Target: a YdcH family protein from Roseobacteraceae.

Target sequence: MTTMPARLRTGLPSKVAQLRRRRQQLAEQINTELRRPAPCGVALKRLKRQRLRLKDQIAYYSALLANSERSRKPVSAS

Starting nanobody, numbered sequentially along the chain: QVQLQESGGGLVQPGGSLRLSCAASGTTSSIGAMGWYRQAPGKERELVASILSDGLAAYAESVEGRFTISRDNVKNTLYLQMNSLKPEDTAMYYCRDLTRNSWGQGTQVTVSS

Here is the predicted structure of the unmutated complex.
């Protein structure tokens, strides 16, 4: 049984923020490698794969966060 | 750009089961994070279930324990097994590539006695 742990559900804003910070750090690592006189193709390929995985993770957790926020919308009153 | 085609919807009695499929095409790499959404008449589209490339899944509370999301990375196909269906599950069901923000056209599920 592979149910999402309750602590991940309650920590969604923090998780998304953590992943976005990791995205910024990864962008810096890629830029650092690109600025080298002879950038390593193997290293760039590895870093770009990490970027893709991180993009997928951000999309996954952001969708969960958006859905959680929709469920907590107050009832509209005029 | 990814193209998504849902199938497997239909009319079913309460308590019944359906299995939805979503075939992804137009990409040569493995699909990433995917989700199933549904929209009932007069309601906003809502997330039903989502799955990360490693199989980590999450479910809306209204379907947890009854629906199972899964993926076949060889076929680039996403599935939703729906058991113990209720009239309130009646909706148009959409497959979504969460990373590319691409949607399928939808497949209708109707649960009626």
């Amino acid at each position: 049984m592979t149910t999402m742990p309750a602590r991940l559900r309650t920590g969604l804003p923090s998780k998304v923020a953590q992943l976005r910070r990791r995205r910024q750090q990864l962008a810096e690592q890629i830029n650092t490698e690109l600025r080298r006189p002879a950038p390593c193709g193997v290293a760039l390929k590895r870093l770009k794969r990490q970027r893709l995985r991180l993009k997928d993770q951000i999309a996954y957790y952001s969708a969960l966060l958006a859905n959680s926020e929709r469920s907590r919308k107050p009832v509209s009153a005029s | 750009q990814v193209q998504l085609q849902e199938s497997g919807g239909g009319l079913v009695q309460p308590g019944g089961s359906l299995r939805l499929s979503c075939a992804a095409s137009g990409t040569t790499s493995s699909i990433g994070a995917m989700g199933w959404y549904r929209q009932a008449p007069g309601k906003e589209r809502e997330l039903v279930a989502s799955i990360l490339s490693d199989g980590l899944a999450a479910y809306a509370e209204s379907v947890e324990g009854r629906f199972t999301i899964s993926r076949d990375n060889v076929k680039n196909t996403l599935y939703l097994q729906m058991n113990s269906l209720k009239p309130e599950d009646t909706a148009m069901y959409y497959c979504r590539d969460l990373t590319r923000n691409s949607w399928g056209q939808g497949t209708q599920v109707t649960v009626s006695s």

Every structure here is a computed model, and every binding outcome is a prediction drawn from such models, not a measurement.

## Candidate 1

Q: The binder's Asn101, in CDR3, makes no lasting contact with the target. What does aspartate in place of Asn101 do?

A: Predicted binding is about the same, and the starting design remains the baseline. Aspartate finds no steady partner either, so its charge probably lies too far from the target to matter.

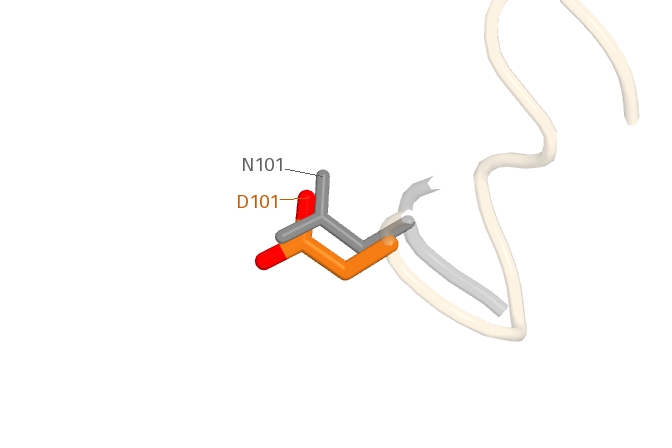
Aspartate (orange) in place of binder Asn101 (gray), with no target residue (blue in other close-ups) near enough to draw. The close-ups each come from a single predicted structure, whose polar contacts are dashed; the text follows the consensus of the predictions, so the two can differ.

## Candidate 2

Q: In CDR2, the binder's Leu56 rests against target Tyr60 and forms a backbone hydrogen bond with it. How does tyrosine in place of Leu56 fare?

A: It underperforms the baseline by a wide margin in silico and is dropped. No reliable bound arrangement emerges. A rigid aromatic ring may fit poorly in the space beside target Tyr60.

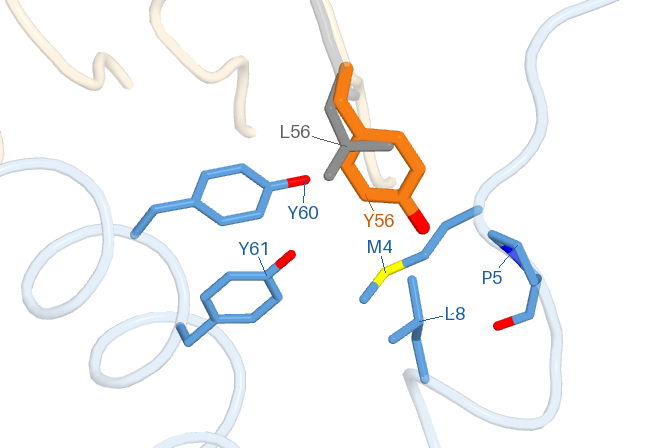
Tyrosine in place of binder Leu56, overlaid on the baseline pose near target Met4, Tyr60 and Tyr61.

## Candidate 3

Q: The methyl group of binder Ala58, in CDR2, meets target Met4 and Leu64. What happens with glycine in place of Ala58?

A: The mutation is predicted to diminish binding sharply, so alanine stays. The binder's placement becomes uncertain. Glycine removes a hydrophobic contact and loosens the backbone, and either could be responsible.

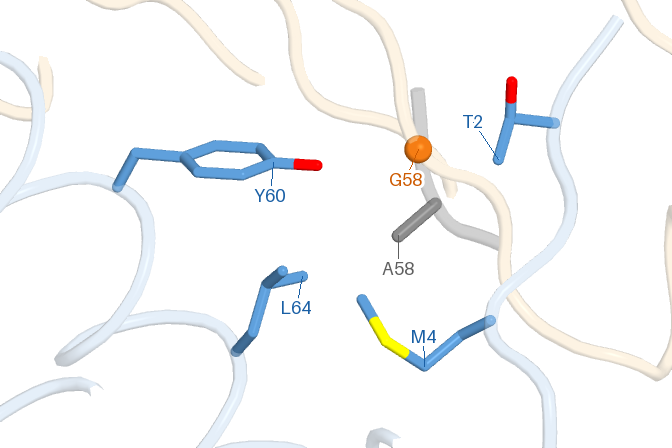
Glycine in place of binder Ala58, with target Thr2, Met4, Tyr60 and Leu64.

## Candidate 4

Q: Gly32, in the binder's CDR1, only grazes target Asp56. What comes of alanine in place of Gly32?

A: In silico, this candidate badly underperforms the baseline and is set aside. The model cannot settle on a complex. Even a methyl group may be too much here, or the loop may need a backbone shape that favors glycine.

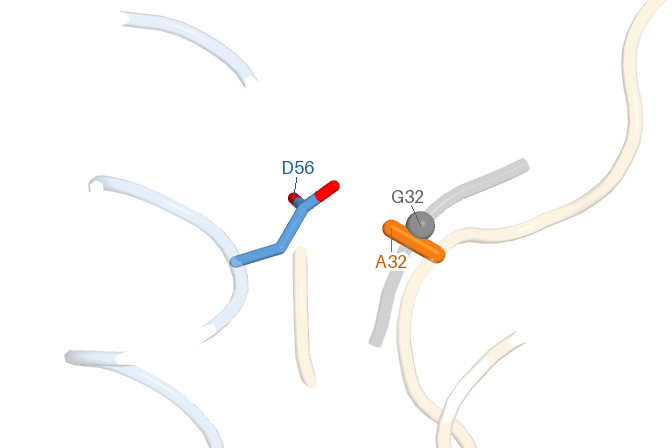
Alanine in place of binder Gly32, beside target Asp56.

## Candidate 5

Q: The binder's Leu98, in CDR3, lies against Ala59 and Ala63 on a target helix. What is the effect of arginine in place of Leu98?

A: Arginine is predicted to diminish binding greatly, and leucine is retained. There is no trustworthy pose to inspect. The two alanines, a helical turn apart, offer a nonpolar patch that probably suits leucine better than a long, charged side chain.

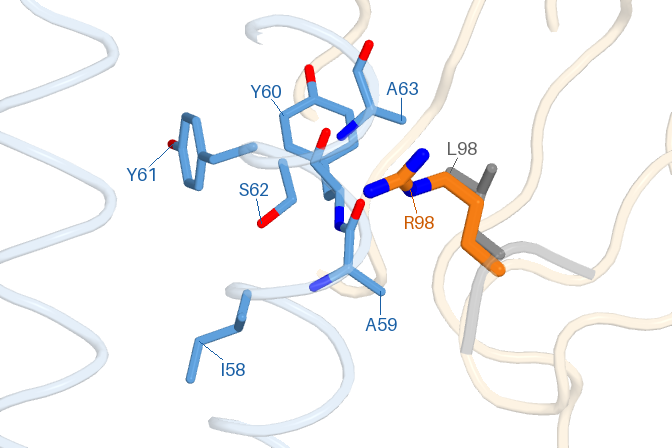
Arginine in place of binder Leu98, overlaid on the baseline pose along target Ile58 to Ala63.

## Candidate 6

Q: Binder Leu56 meets target Tyr60 through both packing and a backbone hydrogen bond. What about proline in place of Leu56?

A: The candidate roughly matches the baseline in silico and is not adopted. Proline only brushes target Tyr60 and the hydrogen bond is gone, while binder Glu44 gains a contact with target Arg70. That gain may offset the loss, or the original contacts may be dispensable.

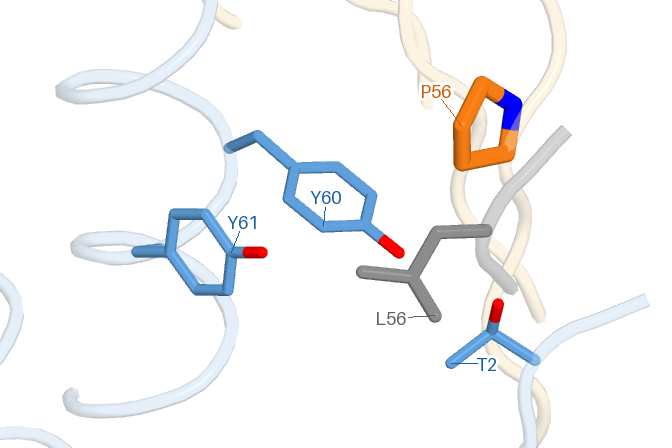
Proline in place of binder Leu56, with target Thr2, Tyr60 and Tyr61.

## Candidate 7

Q: Leu52, in the binder's CDR2, nestles among target Asp56, Gln57 and Tyr60. How does phenylalanine in place of Leu52 compare?

A: It underperforms severely in silico, leaving the baseline unchanged. The binder has no well-defined position on the target. Although both side chains are hydrophobic, a broad, flat ring may not fit where branched leucine does.

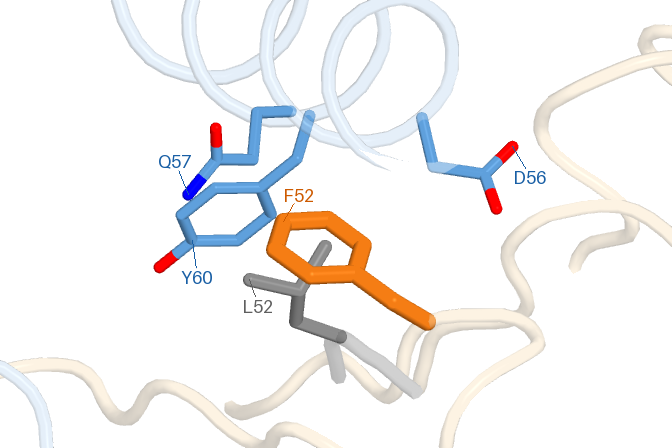
Phenylalanine in place of binder Leu52, with target Asp56, Gln57 and Tyr60.

## Candidate 8

Q: Binder Gly32 sits just within reach of target Asp56. What does glutamate in place of Gly32 do?

A: It is predicted to diminish binding steeply, so glycine stays. The modeled complex is unreliable. Repulsion from target Asp56 could contribute, but neutral alanine also fares poorly, which points to the loss of glycine itself.

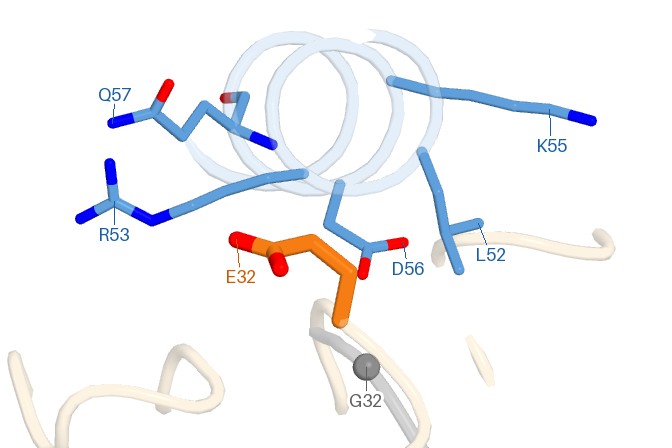
Glutamate in place of binder Gly32, overlaid on the baseline pose near target Arg53, Lys55 and Asp56.

## Candidate 9

Q: The binder's Tyr59, in CDR2, has no consistent contact with the target. What follows from threonine in place of Tyr59?

A: This candidate outperforms the baseline in silico and replaces it, so Thr59 is carried forward. Threonine makes no consistent contact either, so direct contacts do not explain the gain. It favors extended strands and might subtly reposition its CDR2 neighbors.

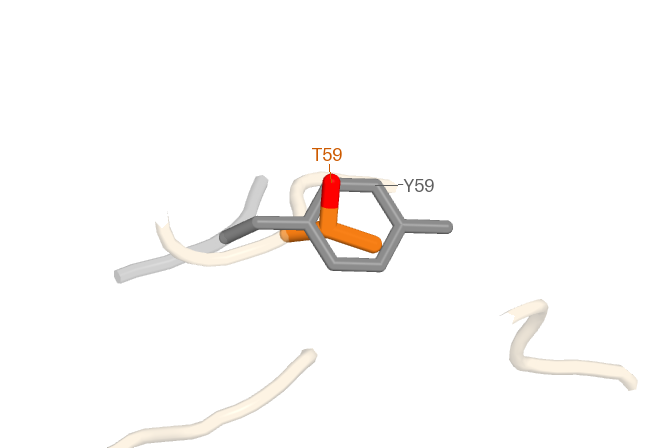
Threonine in place of binder Tyr59, with no target residue close enough to show.

## Candidate 10

Q: Ser50, in the binder's CDR2, tucks against target Tyr60. How does arginine in place of Ser50 fare?

A: Against the new baseline it underperforms heavily in silico and is discarded. No convincing docked arrangement appears. Arginine is far longer than serine and probably crowds the space that target Tyr60 occupies.

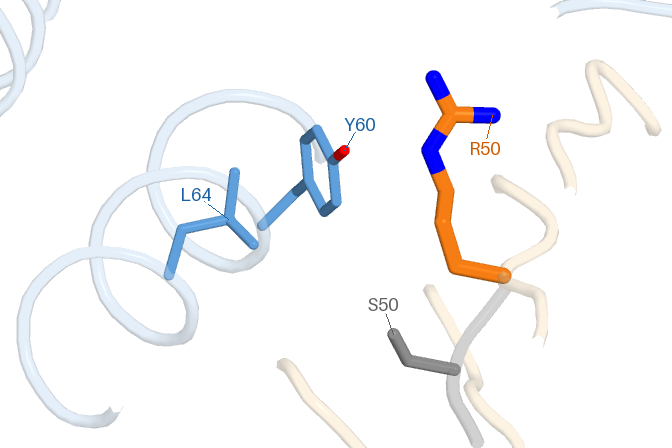
Arginine in place of binder Ser50, with target Tyr60 and Leu64.

## Candidate 11

Q: In CDR3, binder Thr99 presses against target Lys55 and Asp56 and hydrogen-bonds to the latter. What happens with glycine in place of Thr99?

A: The mutation is predicted to diminish binding, and threonine is kept. Glycine only skims target Lys55 and Ala59. Losing the hydrogen bond to target Asp56, together with the packing around it, is the likely cost.

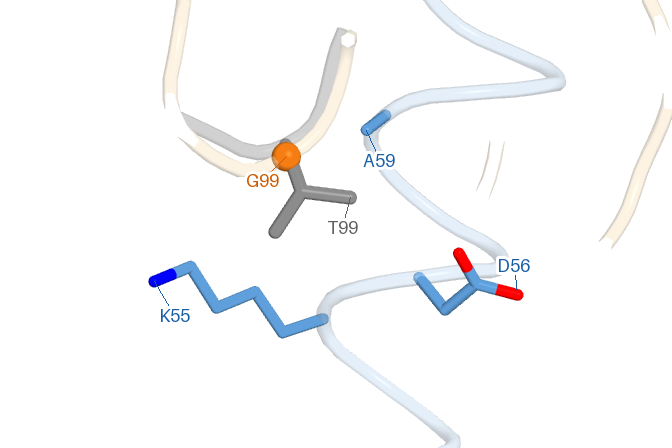
Glycine in place of binder Thr99, with target Lys55, Asp56 and Ala59.

## Candidate 12

Q: Binder Gly32 still makes only glancing contact with target Asp56. What is the result of isoleucine in place of Gly32?

A: Isoleucine underperforms by a long way in silico, and the baseline stands. Its binding geometry is unresolved. Small, acidic and bulky hydrophobic side chains all do poorly here, suggesting a need for glycine's minimal size or backbone freedom.

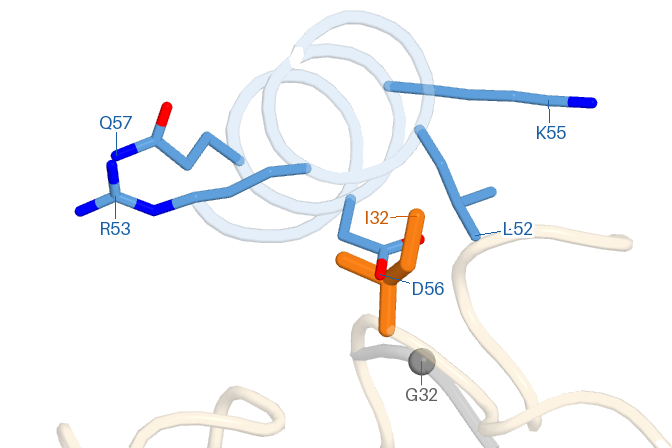
Isoleucine in place of binder Gly32, overlaid on the baseline pose near target Lys55, Asp56 and Gln57.

## Candidate 13

Q: Binder Leu52 contacts target Asp56, Gln57 and Tyr60. What does histidine in place of Leu52 do?

A: Histidine is predicted to diminish binding and is not kept. It still meets target Gln57 and Tyr60, but neither it nor binder Ala33 packs against target Asp56. Taken with phenylalanine, this suggests that a ring follows this stretch of helix less well than leucine.

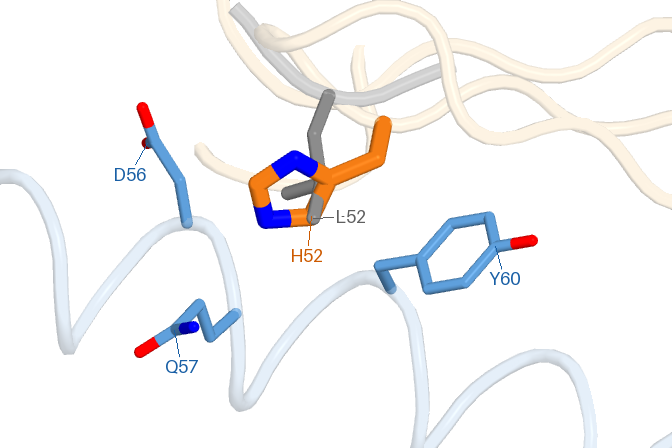
Histidine in place of binder Leu52, with target Asp56, Gln57 and Tyr60.

## Candidate 14

Q: In the current baseline, binder Ala58 leans on target Leu64. How does methionine in place of Ala58 compare?

A: In silico it underperforms drastically, so the baseline holds. The model gives no dependable placement, leaving no contacts to explain the loss. Perhaps the flexible chain finds no packing good enough to repay the cost of holding it still.

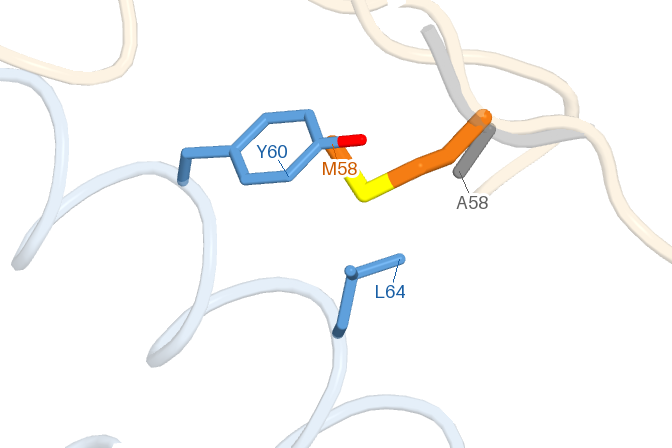
Methionine in place of binder Ala58, overlaid on the baseline pose near target Tyr60 and Leu64.

## Candidate 15

Q: Binder Thr99 touches target Lys55 and shares a hydrogen bond with target Asp56. What about aspartate in place of Thr99?

A: This mutation is predicted to diminish binding greatly and is rejected. No credible pose results. Although target Lys55 offers a positive charge, aspartate lacks threonine's hydroxyl donor and probably repels target Asp56.

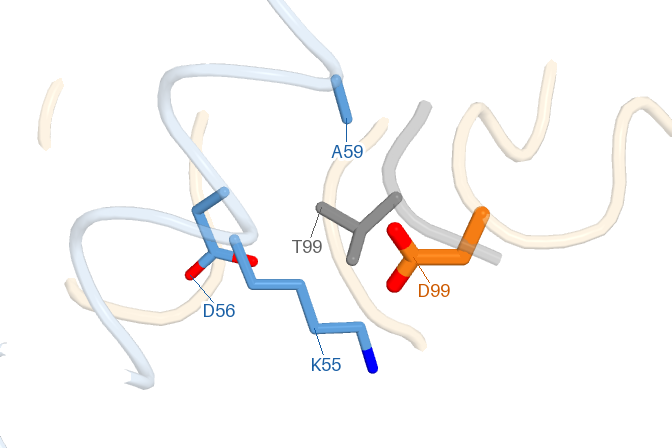
Aspartate in place of binder Thr99, with target Lys55, Asp56 and Ala59.

## Candidate 16

Q: Binder Leu56 now lies against both Met4 and Tyr60 of the target. What comes of phenylalanine in place of Leu56?

A: The candidate strongly underperforms in silico, and leucine remains. Phenylalanine keeps the packing with target Tyr60 but not Met4. Binder Ala33 loses its packing with target Tyr60 and gains a backbone hydrogen bond to target Asp56. The ring seems to shift how the binder sits, which may also account for the tyrosine result.

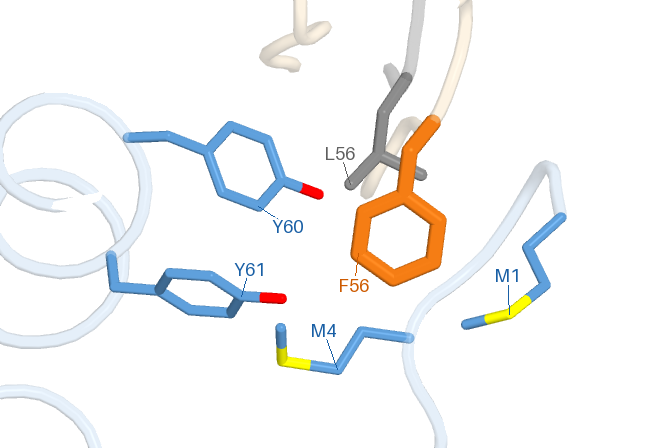
Phenylalanine in place of binder Leu56, with target Met1, Met4, Tyr60 and Tyr61.

## Candidate 17

Q: Ala57, in the binder's CDR2, makes faint contact with target Tyr60. What is the effect of aspartate in place of Ala57?

A: Predicted binding hardly moves, and the baseline keeps alanine. Aspartate lightly brushes target Thr3, Met4 and Tyr60, while binder Ala33 loses its packing against target Asp56. The position probably lies at the rim, where a charge can stay in water.

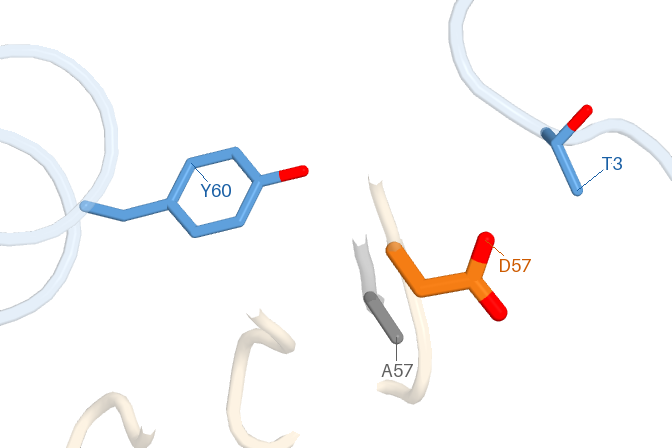
Aspartate in place of binder Ala57, with target Thr3 and Tyr60.

## Candidate 18

Q: The binder's Ala33, in CDR1, sits against target Asp56 and Tyr60. How does isoleucine in place of Ala33 fare?

A: It is predicted to diminish binding severely and goes no further. The complex is too uncertain to read contacts from. A larger, branched side chain probably holds the target helix away from the binder.

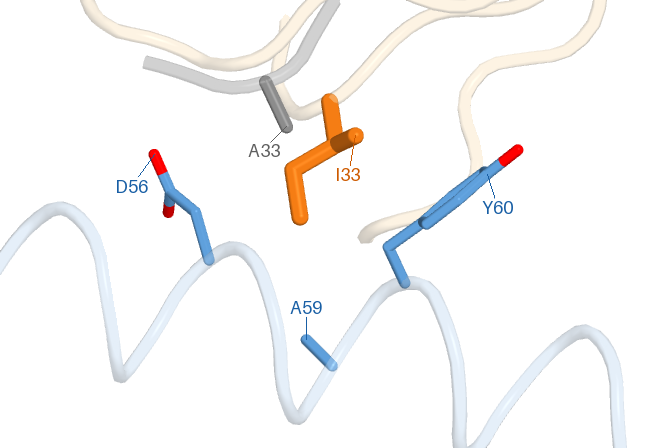
Isoleucine in place of binder Ala33, with target Asp56, Ala59 and Tyr60.

## Candidate 19

Q: Binder Ala58 rests on target Leu64. What happens with tryptophan in place of Ala58?

A: Tryptophan outperforms the baseline in silico and is carried forward. It keeps the contact with target Leu64 and also reaches target Met4. Its broad, rigid ring may bridge the helix and the target's N-terminal loop. Given the methionine result, shape seems to matter more than added hydrophobic bulk.

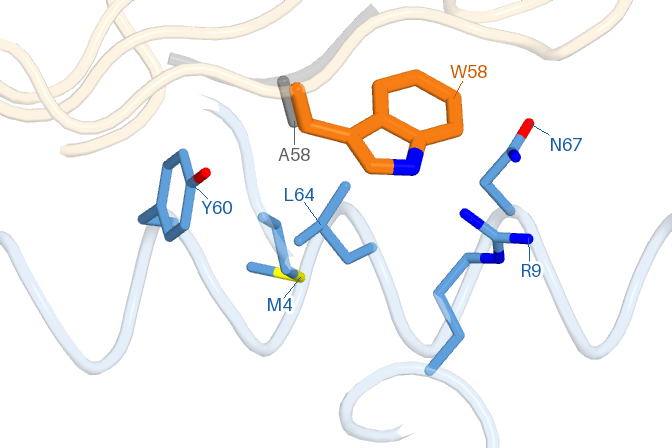
Tryptophan in place of binder Ala58, with target Met4, Arg9, Tyr60, Leu64 and Asn67.

## What the predictions favor

The best design overall has threonine in place of Tyr59 and tryptophan in place of Ala58: QVQLQESGGGLVQPGGSLRLSCAASGTTSSIGAMGWYRQAPGKERELVASILSDGLAWTAESVEGRFTISRDNVKNTLYLQMNSLKPEDTAMYYCRDLTRNSWGQGTQVTVSS

It far outperforms the starting nanobody in silico, though confidence in its modeled interface is only moderate.

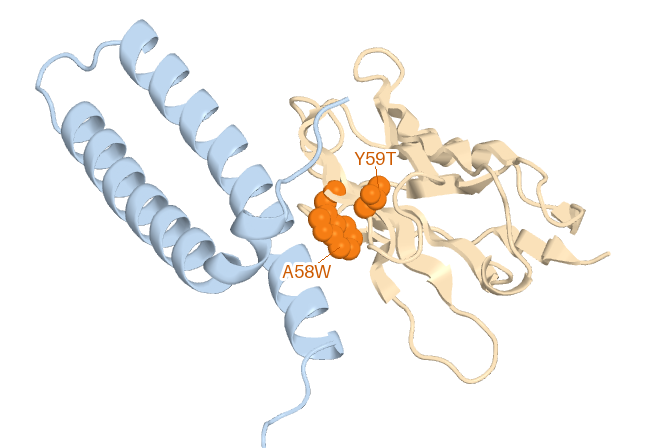
The final complex, with the target pale blue, the binder pale orange, and binder Trp58 and Thr59 as orange spheres.

The modeled interface centers on the target helix from Lys55 to Asn67. Binder Ala33, Ser50, Leu52 and Leu56 surround target Tyr60. The predictions favor keeping binder Gly32, Ala33 and Ser50 small, and keeping the branched, aliphatic Leu52. Binder position 56 accepts leucine or proline.

In CDR3, they favor hydrophobic Leu98 over target Ala59 and Ala63, and Thr99 as a neutral hydrogen-bond partner for target Asp56. Farther along the helix, they favor a broad aromatic at binder position 58, where tryptophan spans target Met4 and Leu64. Binder Thr59 helps without steady contact. Framework Leu47 touches target Asn67 but is untested, and aspartate at binder position 57 or 101 makes little difference.

In the binder, the predictions argue against adding a side chain at 32, bulk at 33, arginine at 50 or 98, aromatic rings at 52 or 56, glycine or methionine at 58, and glycine or aspartate at 99.